Researcher: The target is the PasA protein: MSSARGLANHHLYLARLVLDAWGRECEAQQVSAATLSEAFGPACHAHLGRAYGWFLLAVAGAEPLPLEPPSRAADLPPRPAGKAVPGEIREFERLEREGWLAQMLAWAPQRPGQGSAARARQPGNLARPAPSVDGPDTFRGWARDLDSLFQRMGDSLDEY

The starting minibinder is: MLTERQKRIAAEQVELHKSVLRVLTDPERKKALFEVFKAELAQYGPAFDEAIKEIEEEYERSI

Predicted structure:
């Protein structure tokens, strides 16, 4: 099994591969934008979310690794007795409440009869529903933001 | 031994990957992503060979 950082970077890479394919299909104009978004959006979102979750574990120093990554900092395994929460985790909690990370985590695919339950906790009327014109650029932005976060926090962890 | 939760999550990833393969129109990109999706599933070990077969069947159906 790979390290938590390795798994995080792997899922970011997978998200980028899917995004590149999505962008190419948009340019080809053989499949409608709505159909492409329906197929590619959930796949991109899943990989970005798993990338973030594995990175949370890497920063938290959790061992042994759980079977699946957490979705949010609040889902991290309990800390060993006497261990303080790393400052990086507190920053992740802040980003999860507002900004690009909050938006990424709040994204949900629209499905008839089921989409209203997915991530409905976010302000649905304030945040526009995932529109049929949601294209790859939104997810590319999140992938860039994740990459920057991973580099910034990874540099802090690798000062040796 | 993988838990039933792990198997469900892997199955969800398989269905997401199949949806992507189904809509791709470029044969070379379809093949490239197919190979990458297989490699990802292989990380779970031989217990997911059935999931790999599902991806293979979708790819064959789509060409």
């Amino acid at each position: 099994m790979s390290s938590a950082r390795g798994l995080a970077n792997h899922h970011l890479y997978l998200a980028r591969l899917v995004l590149d394919a999505w962008g190419r299909e948009c340019e080809a104009q053989q499949v409608s934008a709505a159909t492409l978004s329906e197929a590619f959006g959930p796949a991109c979102h899943a990989h970005l979310g798993r990338a973030y979750g594995w990175f949370l574990l890497a920063v938290a120093g959790a061992e042994p690794l759980p079977l699946e990554p957490p979705s949010r900092a609040a889902d991290l395994p309990p800390r060993p007795a006497g261990k303080a929460v790393p400052g990086e985790i507190r920053e992740f909690e802040r980003l999860e409440r507002e900004g690009w990370l909050a938006q990424m985590l709040a994204w949900a695919p629209q499905r008839p009869g089921q989409g209203s339950a997915a991530r409905a906790r976010q302000p649905g009327n304030l945040a526009r529903p995932a529109p049929s014109v949601d294209g790859p650029d939104t997810f590319r932005g999140w992938a860039r933001d994740l990459d920057s976060l991973f580099q910034r926090m990874g540099d802090s962890l690798d000062e040796y | 031994m993988l838990t039933e939760r792990q198997k469900r999550i892997a199955a969800e990833q398989v269905e997401l990957h199949k949806s992507v393969l189904r809509v791709l129109t470029d044969p070379e990109r379809k093949k490239a992503l197919f190979e990458v999706f297989k490699a990802e599933l292989a990380q779970y070990g031989p217990a997911f060979d059935e999931a790999i077969k599902e991806i293979e069947e979708e790819y064959e159906r789509s060409i």

How does it sit?

Modeller: All structures and binding effects here are computed rather than measured. On the binder's first helix, Q6 and I9 touch target L67 and E68, while L16, S19, V20 and V23 cover target L36, A39, F40, P42 and A43. In the loop, L24 meets target E25 and F40, and T25 hydrogen-bonds to target E25 and Q30. The second helix lies along target L14, L17, V18, A21 and R24.

Researcher: Rank R29M against the starting design: which is predicted to bind more strongly?

Modeller: Neither; they look equivalent. Methionine keeps arginine's packing on target A21 and R24 and removes a positive charge beside the latter. Elsewhere, the binder gains one hydrogen bond and loses another.

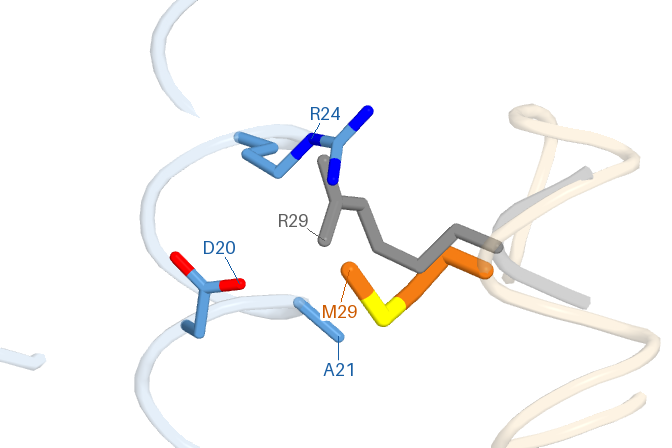
R29M near target D20, A21 and R24, with the old side chain gray, the new one orange and target residues blue. The close-ups each come from a single predicted structure, whose polar contacts are dashed; only those that persist from model to model count as bonds in the text.

Researcher: Pick the word for Q6M/D26E/R29L's predicted binding: stronger or weaker?

Modeller: Much weaker. Binder Q6 touched target L67, D26 grazed target E25, and R29 met target A21 and R24. The mutant cannot be placed reliably, so contacts offer no explanation.

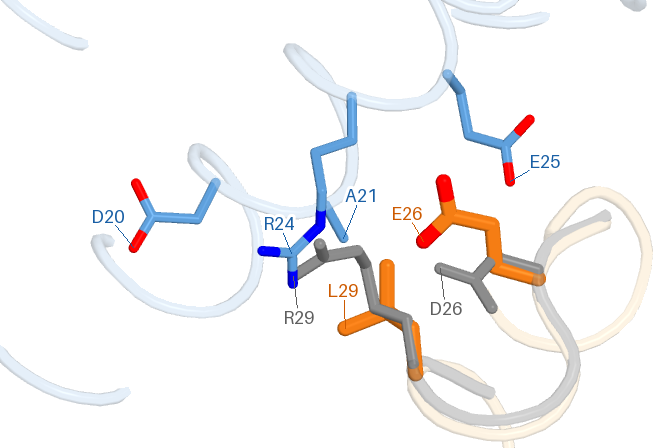
R29L and D26E near target A21, R24 and E25.

Researcher: How does binding shift, if at all, with I9T/V20M/D26E?

Modeller: The prediction shifts sharply downward. Binder I9 rested on target E68 and V20 on target F40, but now the pose is uncertain. A longer methionine might crowd that ring, though no edit is isolated.

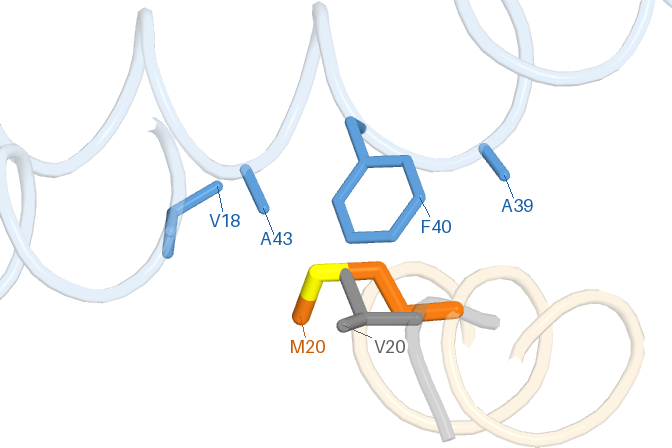
V20M near target V18, A39, F40 and A43.

Researcher: How does L16K/D26H/L33M look?

Modeller: Poor; predicted binding deteriorates. Lysine adds target A46 to its predecessor's contacts, methionine adds target V18, and histidine still only grazes target E25. Binder T25 loses its hydrogen bond to target Q30, which may outweigh the extra packing.

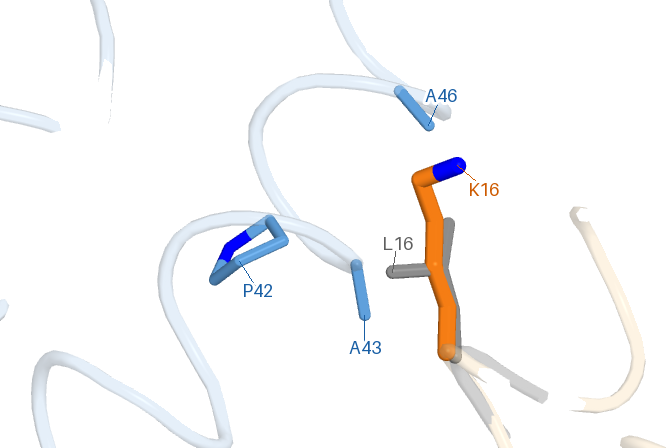
L16K beside target P42, A43 and A46.

Researcher: R29D: good idea or bad idea for binding?

Modeller: Good idea; predicted affinity rises, making this the running best. Aspartate still touches target A21 and turns the like-charge pairing with target R24 into a salt bridge. Binder D26 gains a backbone hydrogen bond to target E25, and binder I9 and V36 add packing. Since methionine made little difference here, attraction probably matters more than merely removing repulsion.

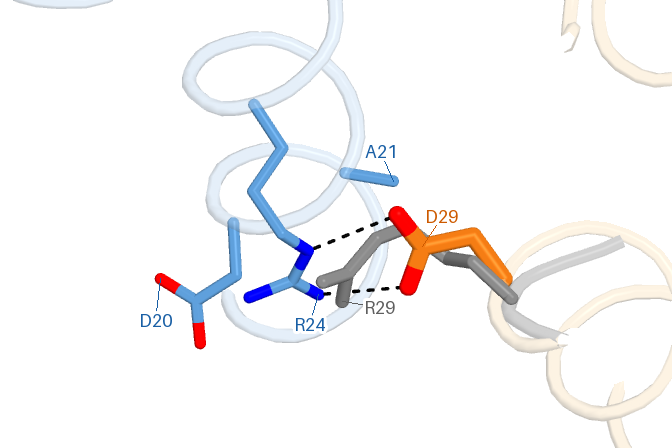
R29D beside target D20, A21 and R24.

Researcher: Weaker or stronger: the binder with L33G?

Modeller: Far weaker, by prediction. Leucine lay against target L17, and with glycine no dependable pose emerges. Glycine removes a nonpolar side chain and tends to loosen helices, so the binder's own fold may suffer too.

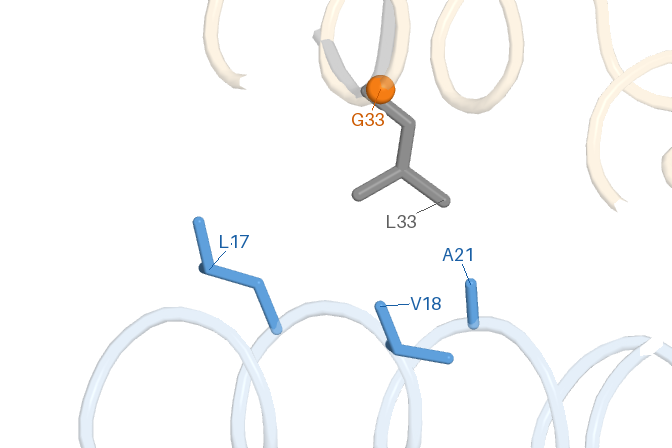
L33G laid onto the earlier design's pose, near target L17, V18 and A21.

Researcher: Rank L16F/V20M/V23K against the running best.

Modeller: The running best is predicted to bind far more strongly. The original residues covered target L36, A39, F40 and P42; the mutant has no clear placement. Lysine may suit that nonpolar patch badly, but the other edits could contribute.

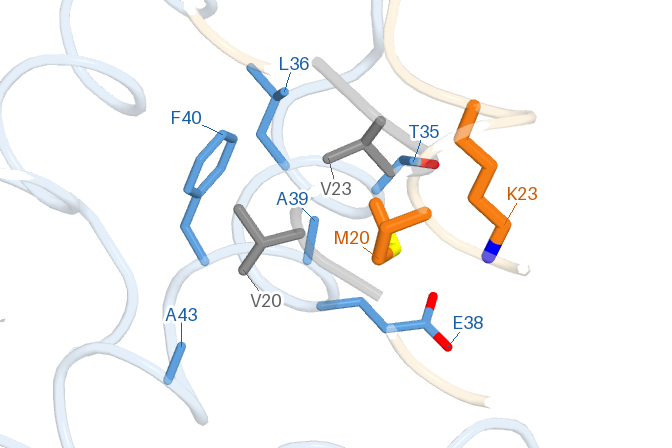
V23K and V20M near target L36, A39, F40 and A43.

Researcher: Which word fits L16Y's modelled binding: stronger or weaker?

Modeller: Neither; about equal. In the running best, leucine touches only target P42, while tyrosine also reaches target A43 and A46. Covering more of this surface apparently adds little.

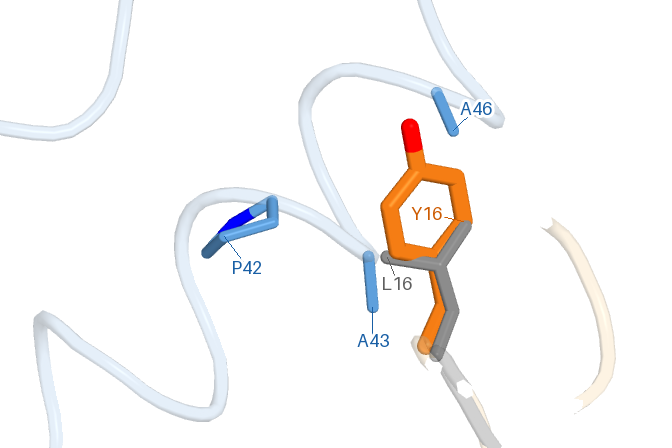
L16Y beside target P42, A43 and A46.

Researcher: Can you tell me whether binding shifts with V23M?

Modeller: It is predicted to shift downward. Methionine keeps target A39 and F40 but trades target L36 for T35. Binder S19 swaps packing on target A39 for a hydrogen bond to its backbone, and binder T25 loses its bond to target Q30. The longer chain may be nudging the neighboring loop out of place.

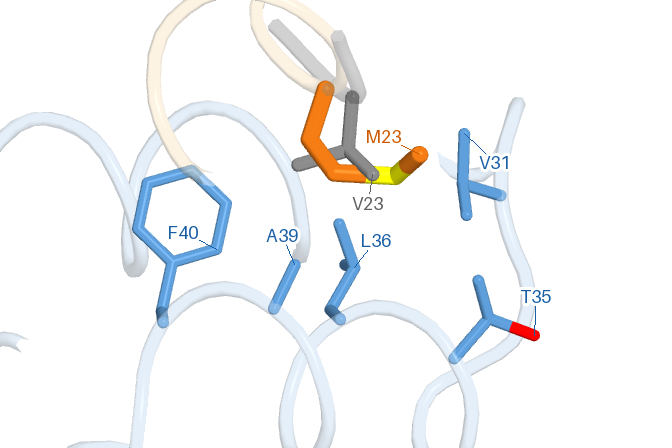
V23M among target T35, L36, A39 and F40.

Researcher: How does L16V/Q43N/Y44N look?

Modeller: Unremarkable, with predicted binding about unchanged. Valine touches target P42 and A43. The asparagines give up hydrogen bonds to target H10, R50 and E68, while binder H17 gains one to target H47. The lost bonds seem dispensable or compensated.

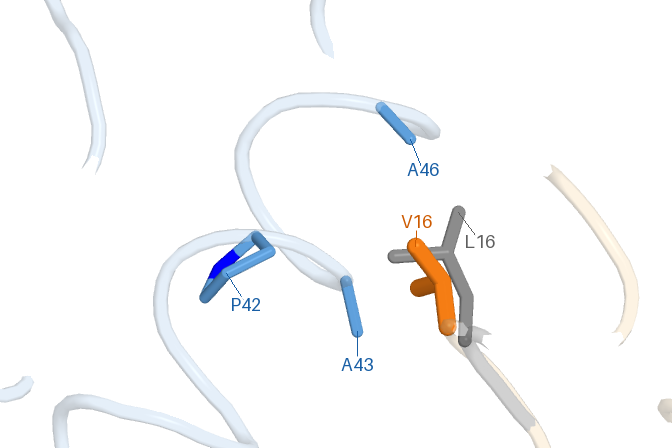
L16V beside target P42, A43 and A46.

Researcher: L33K/V36W/Y44H: good idea or bad?

Modeller: Bad idea; computed binding drops steeply. Binder L33 and V36 covered target L17 and L14, and Y44 bonded to target R50 and E68. Charge and bulk may fit poorly against those leucines, though without a trustworthy pose that remains a guess.

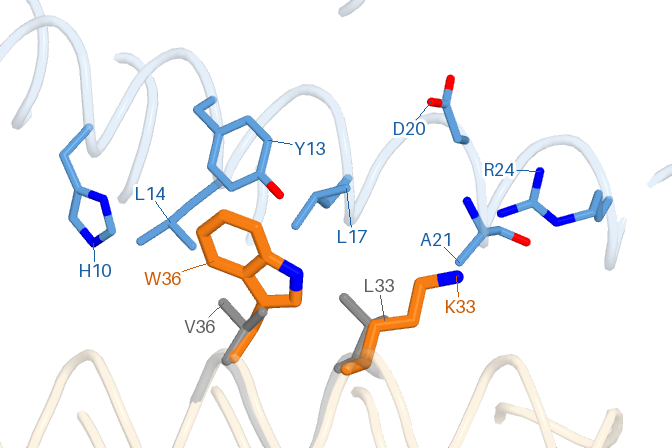
V36W and L33K laid onto the earlier design's pose, near target L14, L17 and A21.

Researcher: Weaker or stronger with I9Q?

Modeller: Neither, in the prediction. Isoleucine touches target L67 and E68, and glutamine keeps only the latter, suggesting that the leucine contact contributes little.

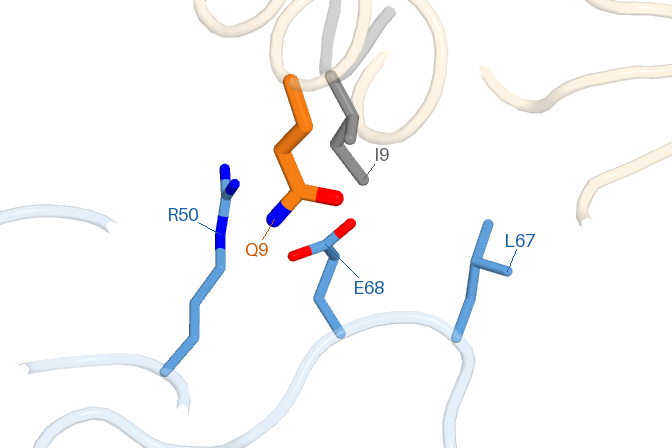
I9Q near target R50, L67 and E68.

Researcher: Which ranks higher, D26Y/D29I/Q43W or the running best?

Modeller: The running best is expected to bind much more strongly. Binder D26 and Q43 hydrogen-bonded to target E25 and H10, and D29 paired with target R24. Isoleucine cannot form that salt bridge, a plausible cost, but the mutant's pose is unresolved and the edits cannot be separated.

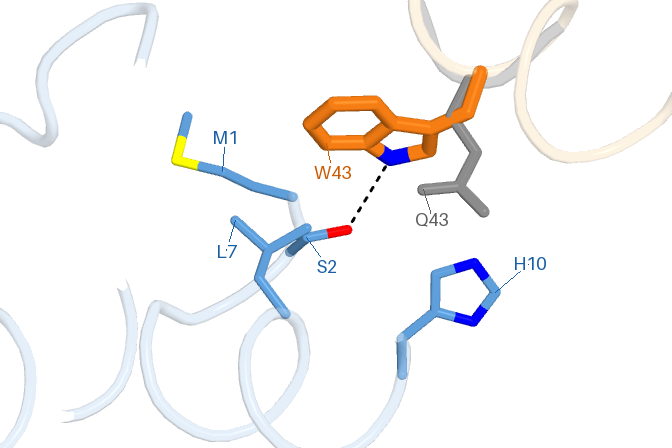
Q43W near target M1, S2, L7 and H10.

Researcher: Pick the word for R5Q/L16N/A32R's predicted binding: stronger or weaker?

Modeller: Stronger, and it becomes the running best. Binder R5 only brushed target E68, whereas glutamine settles against target L67. Asparagine keeps target P42 and adds A43. Binder A32 had no steady contact; arginine there brings a like charge near target R24, and binder V36 loses target L14. The new packing may outweigh those costs, but no single edit earns the credit.

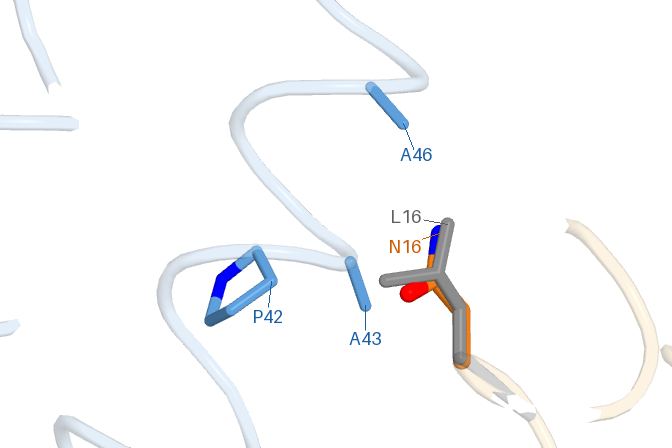
L16N beside target P42, A43 and A46.

Researcher: How does binding shift, if at all, with E40D?

Modeller: The prediction hardly moves. The shorter acid still touches target L14 and adds a hydrogen bond to target H10, while binder V36 regains target L14. Such a bond may simply replace one with water.

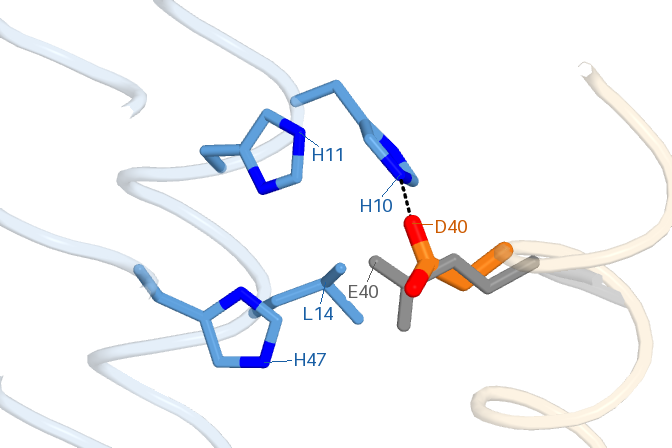
E40D near target H10, H11, L14 and H47.

Researcher: How does L24V/V36A/E40D look?

Modeller: Unremarkable; modelled binding stays level. Valine keeps target F40 but loses E25, alanine draws back from target L17, and aspartate again bonds to target H10. Binder R32 and L33 pick up target L17 and V18, perhaps compensating for the smaller side chains.

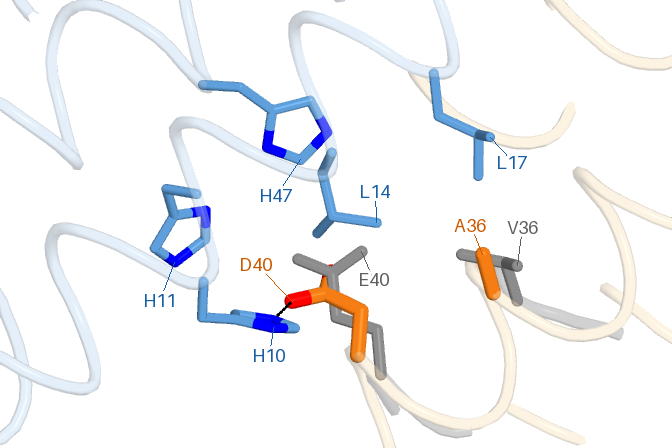
E40D and V36A near target H10, L14 and L17.

Researcher: Q13K/D29E/E40D: good idea or bad?

Modeller: Neither, really; predicted binding holds steady. Lysine puts a positive charge by target R50, which glutamine only skimmed. Glutamate preserves the salt bridge to target R24 but nears the acidic target E25, and aspartate bonds to target H10. Keeping the bridge may help the binder tolerate lost contacts at its L24, D26 and L33.

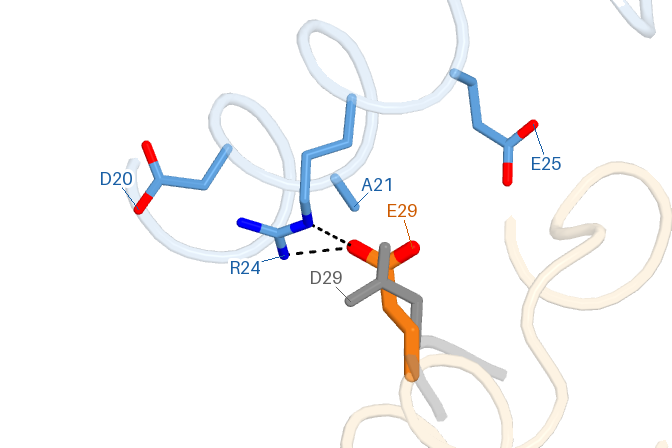
D29E beside target A21, R24 and E25.

Researcher: Weaker or stronger with L24Y/D26A/F37I?

Modeller: Much weaker, as modelled. Binder L24 rested on target E25 and F40, D26 made a backbone bond to target E25, and F37 grazed target V18. No convincing pose remains. Tyrosine might crowd the loop, or the other edits might unsettle the fold.

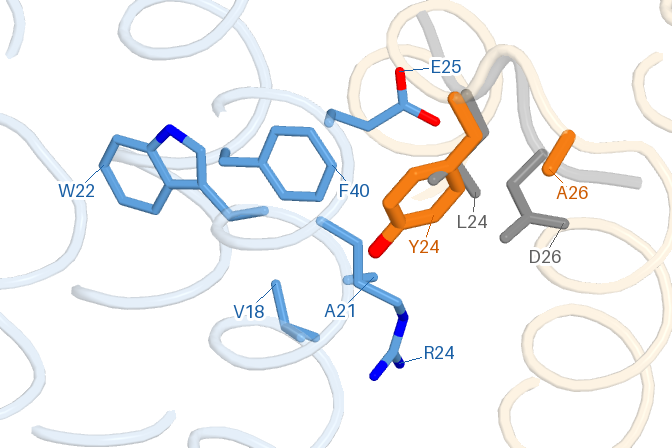
L24Y and D26A laid onto the earlier design's pose, near target W22, E25 and F40.

Researcher: Rank S19A against the running best.

Modeller: Their predicted binding looks equivalent. Both small side chains sit against target A39, so serine's hydroxyl seems unnecessary.

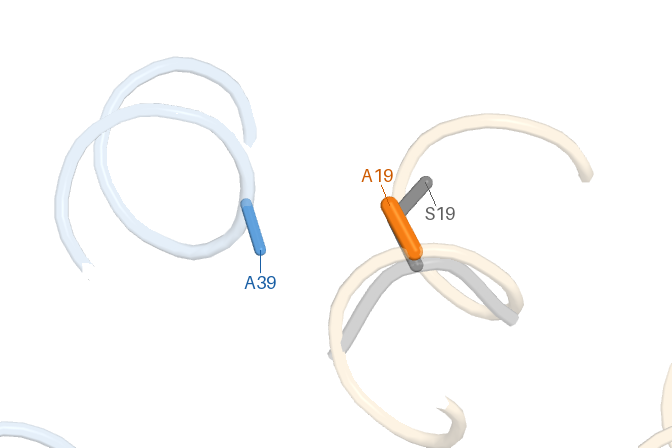
S19A beside target A39.

Researcher: Which design comes out best overall?

Modeller: The one carrying R5Q/L16N/R29D/A32R, which has a confident pose and is predicted to bind far better than the start: MLTEQQKRIAAEQVENHKSVLRVLTDPEDKKRLFEVFKAELAQYGPAFDEAIKEIEEEYERSI

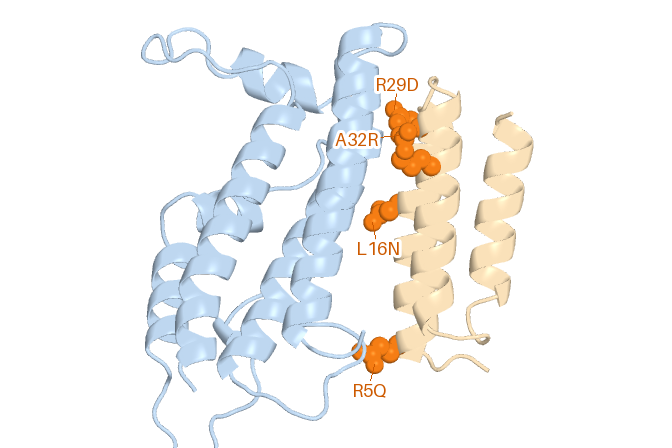
The final complex, with the target pale blue, the binder pale orange and side chains that differ from the start as orange spheres.

Researcher: What does this target want from a binder?

Modeller: Most clearly, the predictions favor an acid at binder position 29, facing target R24. They also favor compact nonpolar side chains at binder 20 and 23 against target F40 and its neighbors, leucine at 33 by target L17, and a loop whose T25 and D26 hydrogen-bond to target E25, with T25 also reaching target Q30. The best design adds Q5, N16 and R32, supported only as a group, and its E12 forms a salt bridge with target R50.

Binder positions 9, 16, 19 and 40 tolerate some change. The predictions argue against methionine at 23 and glycine at 33. Lysine at either site, methionine at 20 and replacing D26 also look risky, though those appear only alongside other edits.